# Interface mutations in a nanobody designed against Skermanella CheY

The site on the chemotaxis protein CheY from Skermanella posed a mixed chemical problem. Its strands and helices offered nonpolar side chains, but acidic and basic residues lay among them, so a binder had to cover hydrophobic surface without burying unpaired charges.

Target sequence: MYGAAEWEELMTEGCKILIVEDQMLIAMDLERLIEGMEYQVCGLARTRAEAIRLAEEHRPDLVVMDVRLADGGDGIAVAREMRQRFNIGALMISGQIDAAQAEQAQAEIFLRKPFEARQLRRAIADALRLRQSHPDPE

Starting nanobody: EVQLVESGGGLVQPGGSLRLSCVGSGRISDAYGLGWYRQAPGQEPEFLARIFELGSTLYADSVKGRFTISRDLAKSTVYLQMDYLKPEDTAVYYCNAEFWDEPEDAWGQGTQVTVSS

Structure prediction before any mutation:
Amino acid sequence: MYGAAEWEELMTEGCKILIVEDQMLIAMDLERLIEGMEYQVCGLARTRAEAIRLAEEHRPDLVVMDVRLADGGDGIAVAREMRQRFNIGALMISGQIDAAQAEQAQAEIFLRKPFEARQLRRAIADALRLRQSHPDPE
Amino acid sequence: EVQLVESGGGLVQPGGSLRLSCVGSGRISDAYGLGWYRQAPGQEPEFLARIFELGSTLYADSVKGRFTISRDLAKSTVYLQMDYLKPEDTAVYYCNAEFWDEPEDAWGQGTQVTVSS
């Protein structure tokens, strides 16, 4: 089923991604992977304040977000703020997430650690398509 | 290794409905996504729908509003309800599962759906 997966990726090519990750080496690894997928990374944020500032400045199409942040902030709360203030969806990355956390974040999908590059590619494409298919209800 | 087996295909008249089932032999509850694709002879495979681990759904535009994906995790089963079927829906329908730590998706062997008078 090669063609179906490649077709999905082409539909989302060129979108801007903000990465929110408190560990800089991991953030840089994510940046390299995501840019290799032909997306534009508009910034790397380690904290809630940085994430909000960069989202306001660059208006990314998607935020790729770790659940835990450096300033003790909850990535769940940041994801919710991105949706509510900027109408920006989030792909949550975590070792674990439960239904209550997903509901609080208004997250529709998440990516479990550890993952392969192809899972990240699929998840980003799906997250971008979900925004196109399910406009902000409020 | 997860094995997927589709069932419920068959011959149906235009405007009819059909419900496909896909039973997994292992844990499907923690898959990244469970999905349905189809392929008509001589055409590229087409993504139809995916249900994610947390329950949200994604549909291809060609089937949105007519097809509904759902699941019963206790039975390790994912479903595709297909309504208002058209001759253009004639294809082999495949179930798909993607896991976080696997190099390849799991695929079923397919079930034929034929929409014809």

All structures and binding effects were computed, and none was measured experimentally. Residues were numbered sequentially along each chain, not by an antibody scheme. Each mutant was made from the best design so far, called the baseline.

## 1. R50E and F52I

In the binder's CDR2, R50 formed salt bridges with target E8 and D126 while lying near the like-charged R122, and F52 packed against target I109, D126 and L130. Here the mutations greatly lowered predicted binding. No reliable complex emerged, and the starting design was kept. Placing a carboxylate near acidic residues or removing the aromatic ring could each have been responsible.

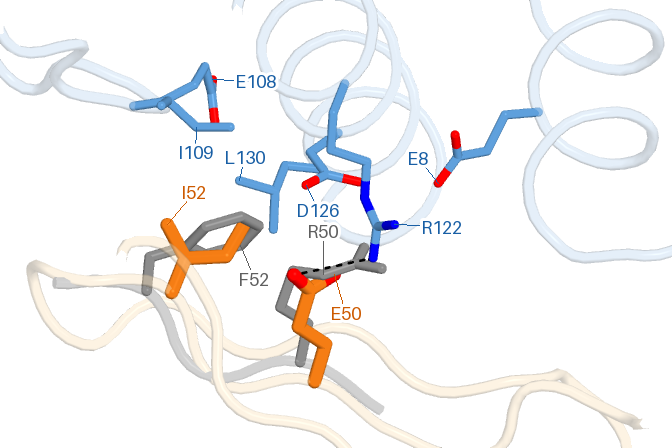
R50E and F52I near target E8, I109 and D126, with old side chains in gray, new ones in orange and target residues in blue. In every panel, a dashed line is a polar contact in that particular model; some don't hold up in repeat predictions, and the text doesn't count them.

## 2. F52L, L58G, F99N and D105S

In CDR2, F52 and L58 shared target D126 and L130, and L58 also reached R129. In CDR3, the F99 backbone hydrogen-bonded to target Q119, and D105 paired with target R118 and R122. Applied to this binder, the set was predicted to be highly detrimental to binding. The mutant could not be placed with confidence. Glycine probably sacrificed packing, although its effect was not isolated.

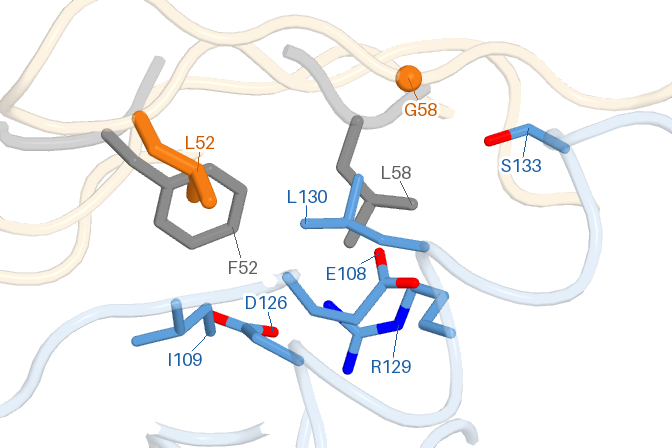
F52L and L58G with target I109, D126, R129 and L130.

## 3. F52W, T57N, E102A and D105S

Besides the F52 ring and the D105 charge, this mutant changed two residues that bonded through their backbones: T57 to target H134, and E102 to target R118 and Q119. The combination seemed to diminish modelled affinity sharply. Its binding geometry was uncertain, and the larger indole at position 52 was only one possible cause.

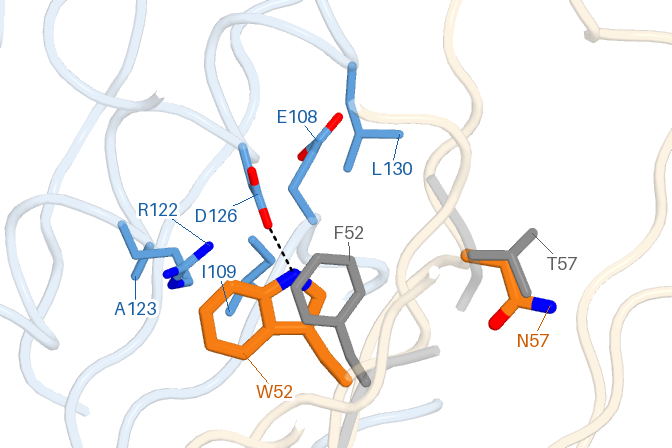
F52W and T57N with target E108, I109, D126 and L130.

## 4. S56K, T57W, E102D and P103D

In CDR2, S56 touched target E108 and bonded to its backbone, while T57 bonded to target H134. The backbones of E102 and P103 in CDR3 both engaged target R118. Here the mutations raised predicted binding, and all four entered the baseline.

In a shifted pose, K56 formed a salt bridge with target E108, bonded to the A107 backbone and packed against L130, despite the nearby positive R83. W57 kept the backbone bond and added packing on target H134, and binder L54 gained target A107. D102 only grazed target R118, D103 had no steady partner, and binder R50 lost its bridge to target D126. The CDR2 gains plausibly outweighed the losses.

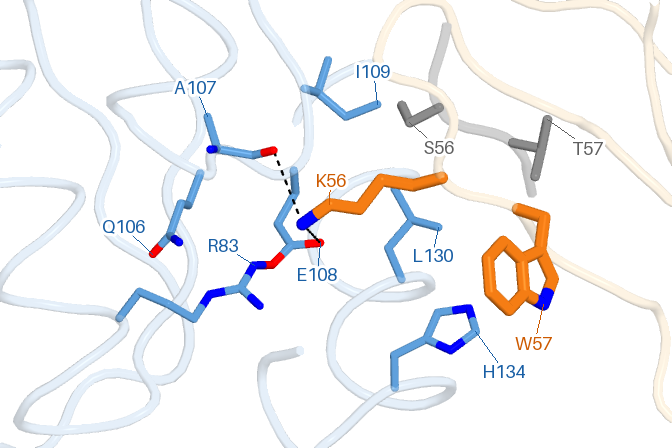
S56K and T57W with target R83, A107, E108, L130 and H134.

## 5. F52I and K56W

Binder F52 covered target I109, D126 and L130, and K56 paired with target E108. Applied to the new baseline, these mutations were predicted to be very harmful to binding. No dependable pose was found. Isoleucine lacked the flat face of phenylalanine, and tryptophan could not form a salt bridge, so either could have contributed.

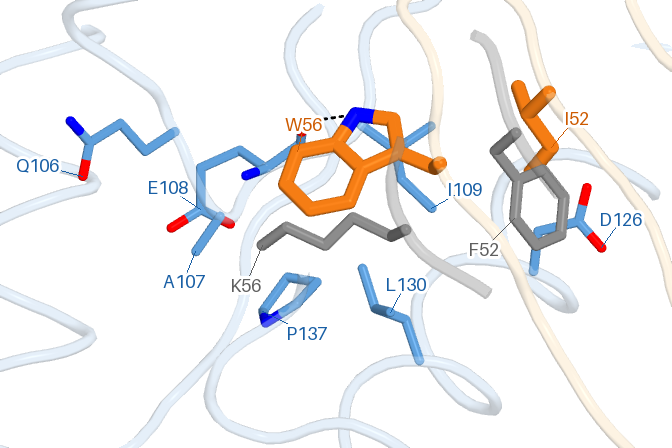
K56W and F52I with target A107, E108, I109 and L130.

## 6. K56H and L58D

Binder K56 bridged to target E108, and nearby L58 lay against target R129 and L130. The pair seemed to diminish predicted affinity. H56 retained the packing and the bond to target A107 but lost the salt bridge. D58 gained a bridge to target R129 and gave up its packing. The new ion pair apparently did not repay both losses.

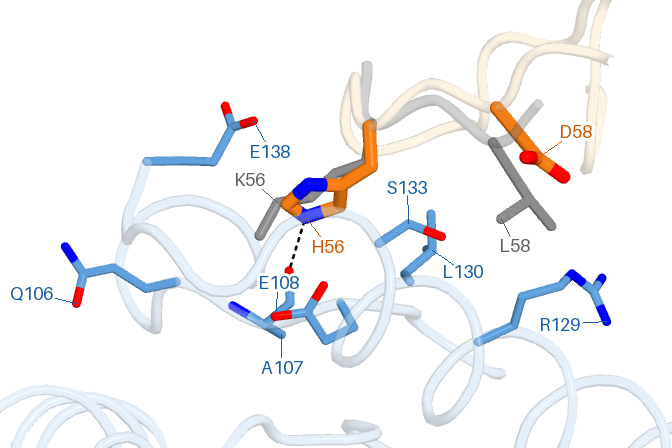
K56H and L58D with target A107, E108, R129 and L130.

## 7. E53Q and Y59L

In CDR2, E53 formed a salt bridge with target R112, whereas Y59 had no persistent target contact. Here the mutations raised computed binding, and both were carried forward. Q53 only brushed target A99, E103 and F110, and L59 still lacked a steady partner. These contacts did not explain the gain, although removing a negative charge near target E103 might have helped.

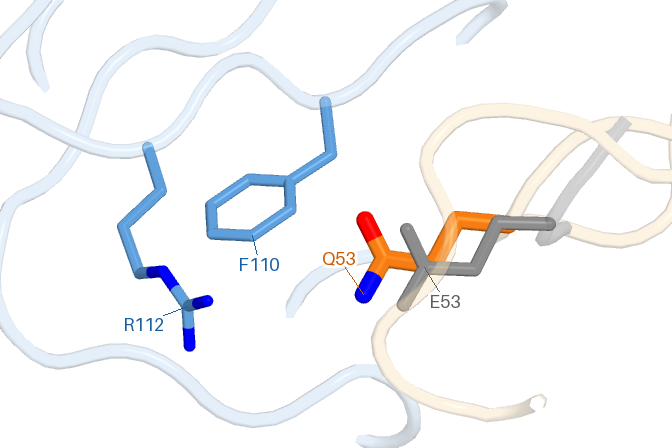
E53Q with target F110 and R112.

## 8. Q53L, K56S, W57T and E98Y

Binder Q53 made only light contacts, K56 and W57 held target E108 and H134, and E98 in CDR3 paired with target R122. Applied to this baseline, the set was predicted to be strongly detrimental to binding.

The nanobody shifted, with L53 against target A102 and S56 hydrogen-bonded to target E108. T57 scarcely reached the target, and Y98 lay on target R122 without a charge to match it. Losing the salt bridges at 56 and 98, along with the indole packing, probably outweighed the new contacts.

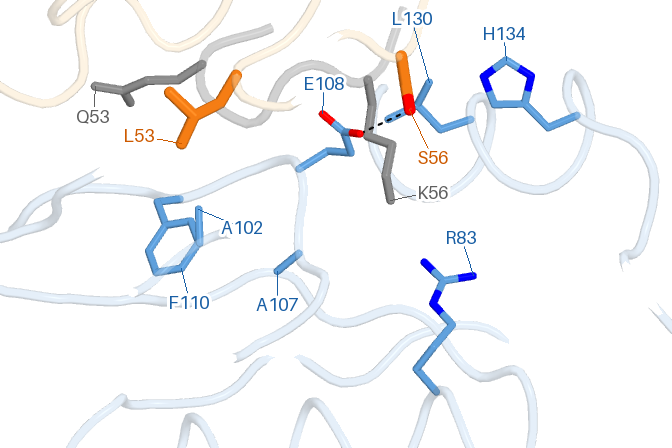
K56S and Q53L with target A102, A107, E108 and F110.

## 9. Y32L and L54N

Y32 in CDR1 hydrogen-bonded to target D126 and contacted I109, R122 and A123. L54 in CDR2 nestled among target A99, A102, E103, A107, I109 and F110. The two mutations seemed to diminish modelled affinity severely, leaving no trustworthy pose. Leucine could not replace the tyrosine hydroxyl, and polar asparagine was probably ill suited to the largely nonpolar patch.

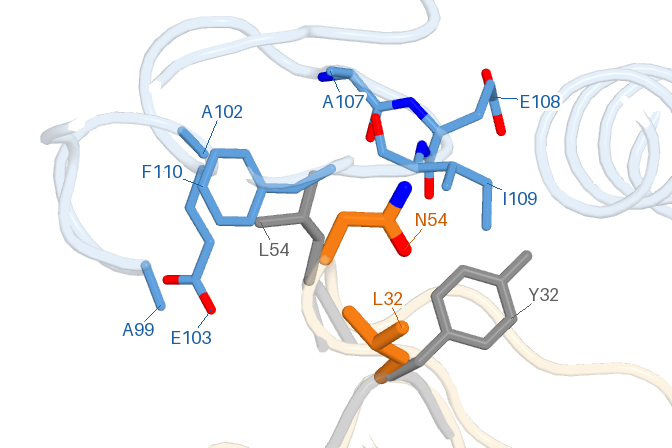
L54N and Y32L laid onto the earlier design's pose, with target A99, A102, A107, I109 and F110.

## 10. F52R, W57T, L58I and E98Y

Binder F52 and L58 both contacted target L130, W57 rested on target H134, and E98 bridged to target R122. Here the mutations lowered predicted binding substantially.

The pose moved, with R52 pairing with target D126 and I58 packing along the same helix. T57 lost target H134, Y98 lost the salt bridge, and binder Y32 no longer bonded to D126. The arginine might have competed with Y32 for that carboxylate, but the other mutations could also have accounted for the decline.

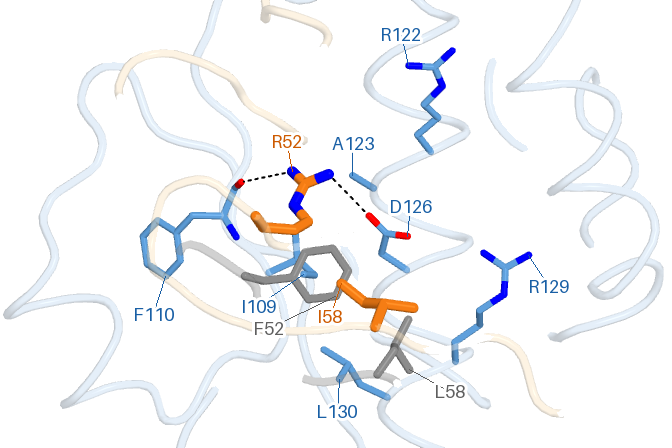
F52R and L58I with target I109, F110, D126, R129 and L130.

## 11. F52S and D103Y

Binder F52 sat on target I109, D126 and L130, while D103 in CDR3 had no stable contact. Applied together, the mutations were predicted to be very damaging to binding, and no credible complex was obtained. Because position 103 had no partner to lose, replacing the ring with a small polar group was the likelier cause.

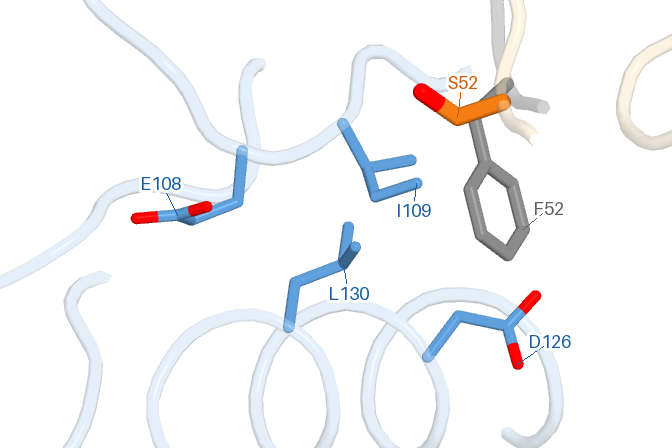
F52S with target E108, I109, D126 and L130.

## 12. F52N and W100N

This mutant replaced both the F52 ring and W100 of CDR3, which packed against target L111, Q119 and R122. The pair seemed to diminish computed affinity greatly. N52 bonded to the target backbone at E108, and N100 did so at R112 and P114. Such bonds, formed in competition with water, probably could not make up for the lost aromatic packing.

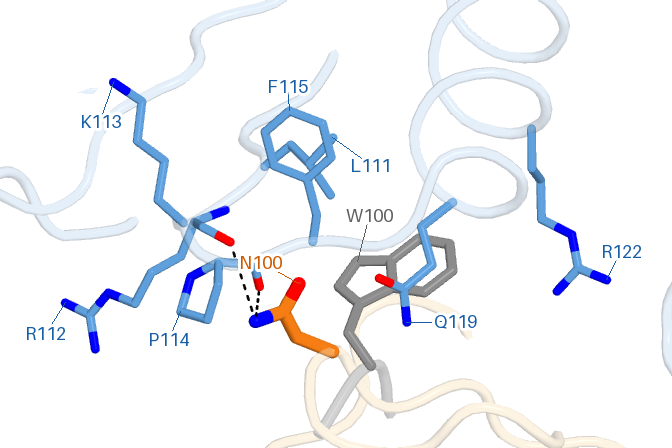
W100N with target L111, R112, P114, Q119 and R122.

## 13. R50Y and D103K

Binder R50 no longer had its original salt bridges but remained near the positive target R122, and D103 was still unengaged. Here the mutations raised predicted binding and joined the baseline. Y50 packed against target Y2, as did the binder's framework residue F47, while K103 found no steady partner. Relieved repulsion and new aromatic packing offered a likely explanation, although the charge reversal at 103 could have contributed.

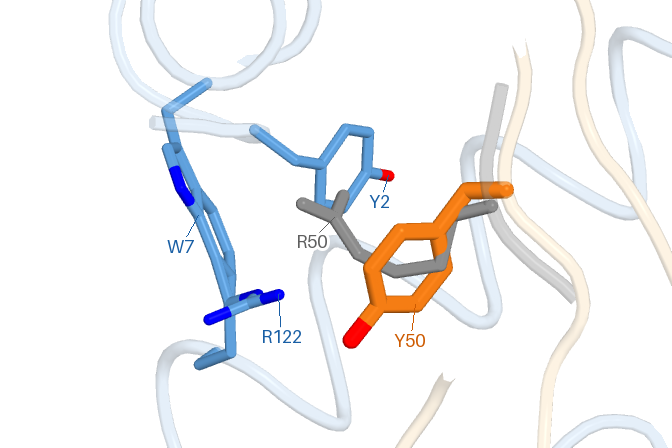
R50Y with target Y2, W7 and R122.

## 14. F52Y, L54K, K56S and W57T

Within CDR2, F52 and L54 covered the surface around target I109, while K56 and W57 engaged target E108 and H134. Applied to the updated baseline, the set was predicted to be severely detrimental to binding. The mutant's placement was unresolved. Lysine in the nonpolar patch was a plausible liability, compounded by the smaller side chains at 56 and 57.

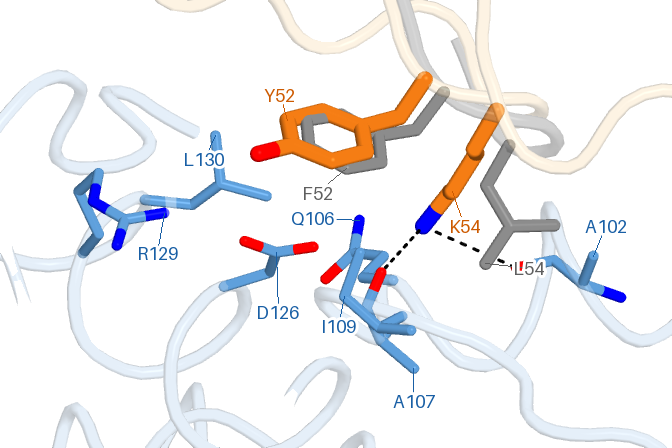
L54K and F52Y with target A102, A107, I109, D126 and L130.

## 15. Y32Q and F52W

Binder Y32 and F52 both touched target I109, and Y32 also hydrogen-bonded to target D126. These mutations seemed to diminish predicted affinity by a large margin, and no reliable geometry resulted. Removing one ring while enlarging the other might have spoiled their shared fit.

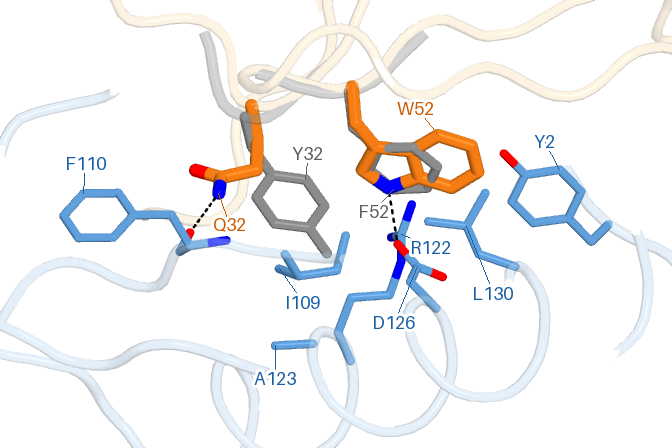
F52W and Y32Q with target I109, R122, D126 and L130.

## 16. F52H and K56E

Binder F52 supplied nonpolar contact with target I109 and L130, and K56 complemented the charge of target E108. Here the mutations lowered predicted binding steeply, and the baseline stood. No convincing pose was obtained, but glutamate would presumably have repelled E108, and histidine offered a smaller, more polar ring.

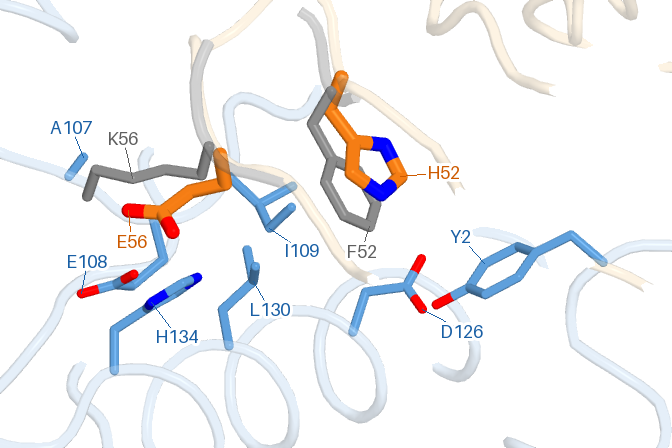
K56E and F52H laid onto the earlier design's pose, with target E108, I109, D126 and L130.

## The resulting design and the target's preferences

The best design was mutant 13, which carried R50Y, E53Q, S56K, T57W, Y59L, E102D and P103K relative to the start. It was predicted to bind far better than the starting nanobody, with a confidently modelled interface.

Final sequence: EVQLVESGGGLVQPGGSLRLSCVGSGRISDAYGLGWYRQAPGQEPEFLAYIFQLGKWLLADSVKGRFTISRDLAKSTVYLQMDYLKPEDTAVYYCNAEFWDDKEDAWGQGTQVTVSS

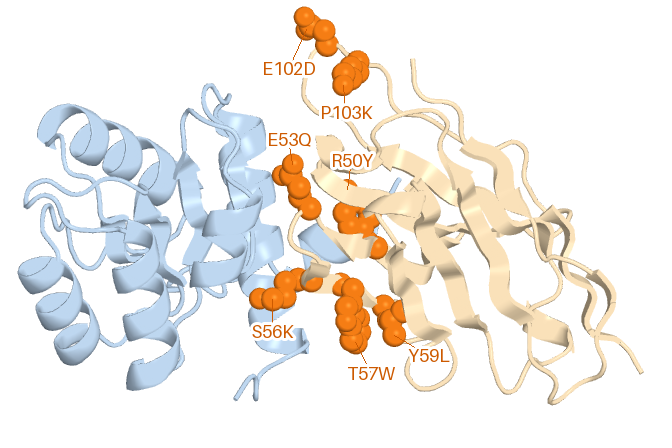
The whole final complex, with the target in pale blue, the binder in pale orange and side chains that differ from the start as orange spheres.

The predictions favored a hydrophobic CDR2 core, with phenylalanine at 52 over target I109 and L130, leucine at 54 in the alanine-rich patch beside target F110, and leucine at 58 against target R129 and L130. Around it, they favored a long cation at 56 for target E108 and a broad ring at 57 for target H134. Binder Y32 supplied a hydroxyl to target D126, E98 a negative charge to target R122, and W100 an aromatic surface to target L111 and Q119. Binder Y37, F47 and Y50 clustered around target Y2.

The predictions disfavored every mutant that replaced F52, even with another aromatic residue, although that position was never changed alone. They also disfavored combinations that put polar or charged groups at 54 or 58, removed the charges at 56 or 98, or stripped the rings from 32, 57 or 100. New hydrogen bonds or salt bridges did not rescue mutants that gave up this packing.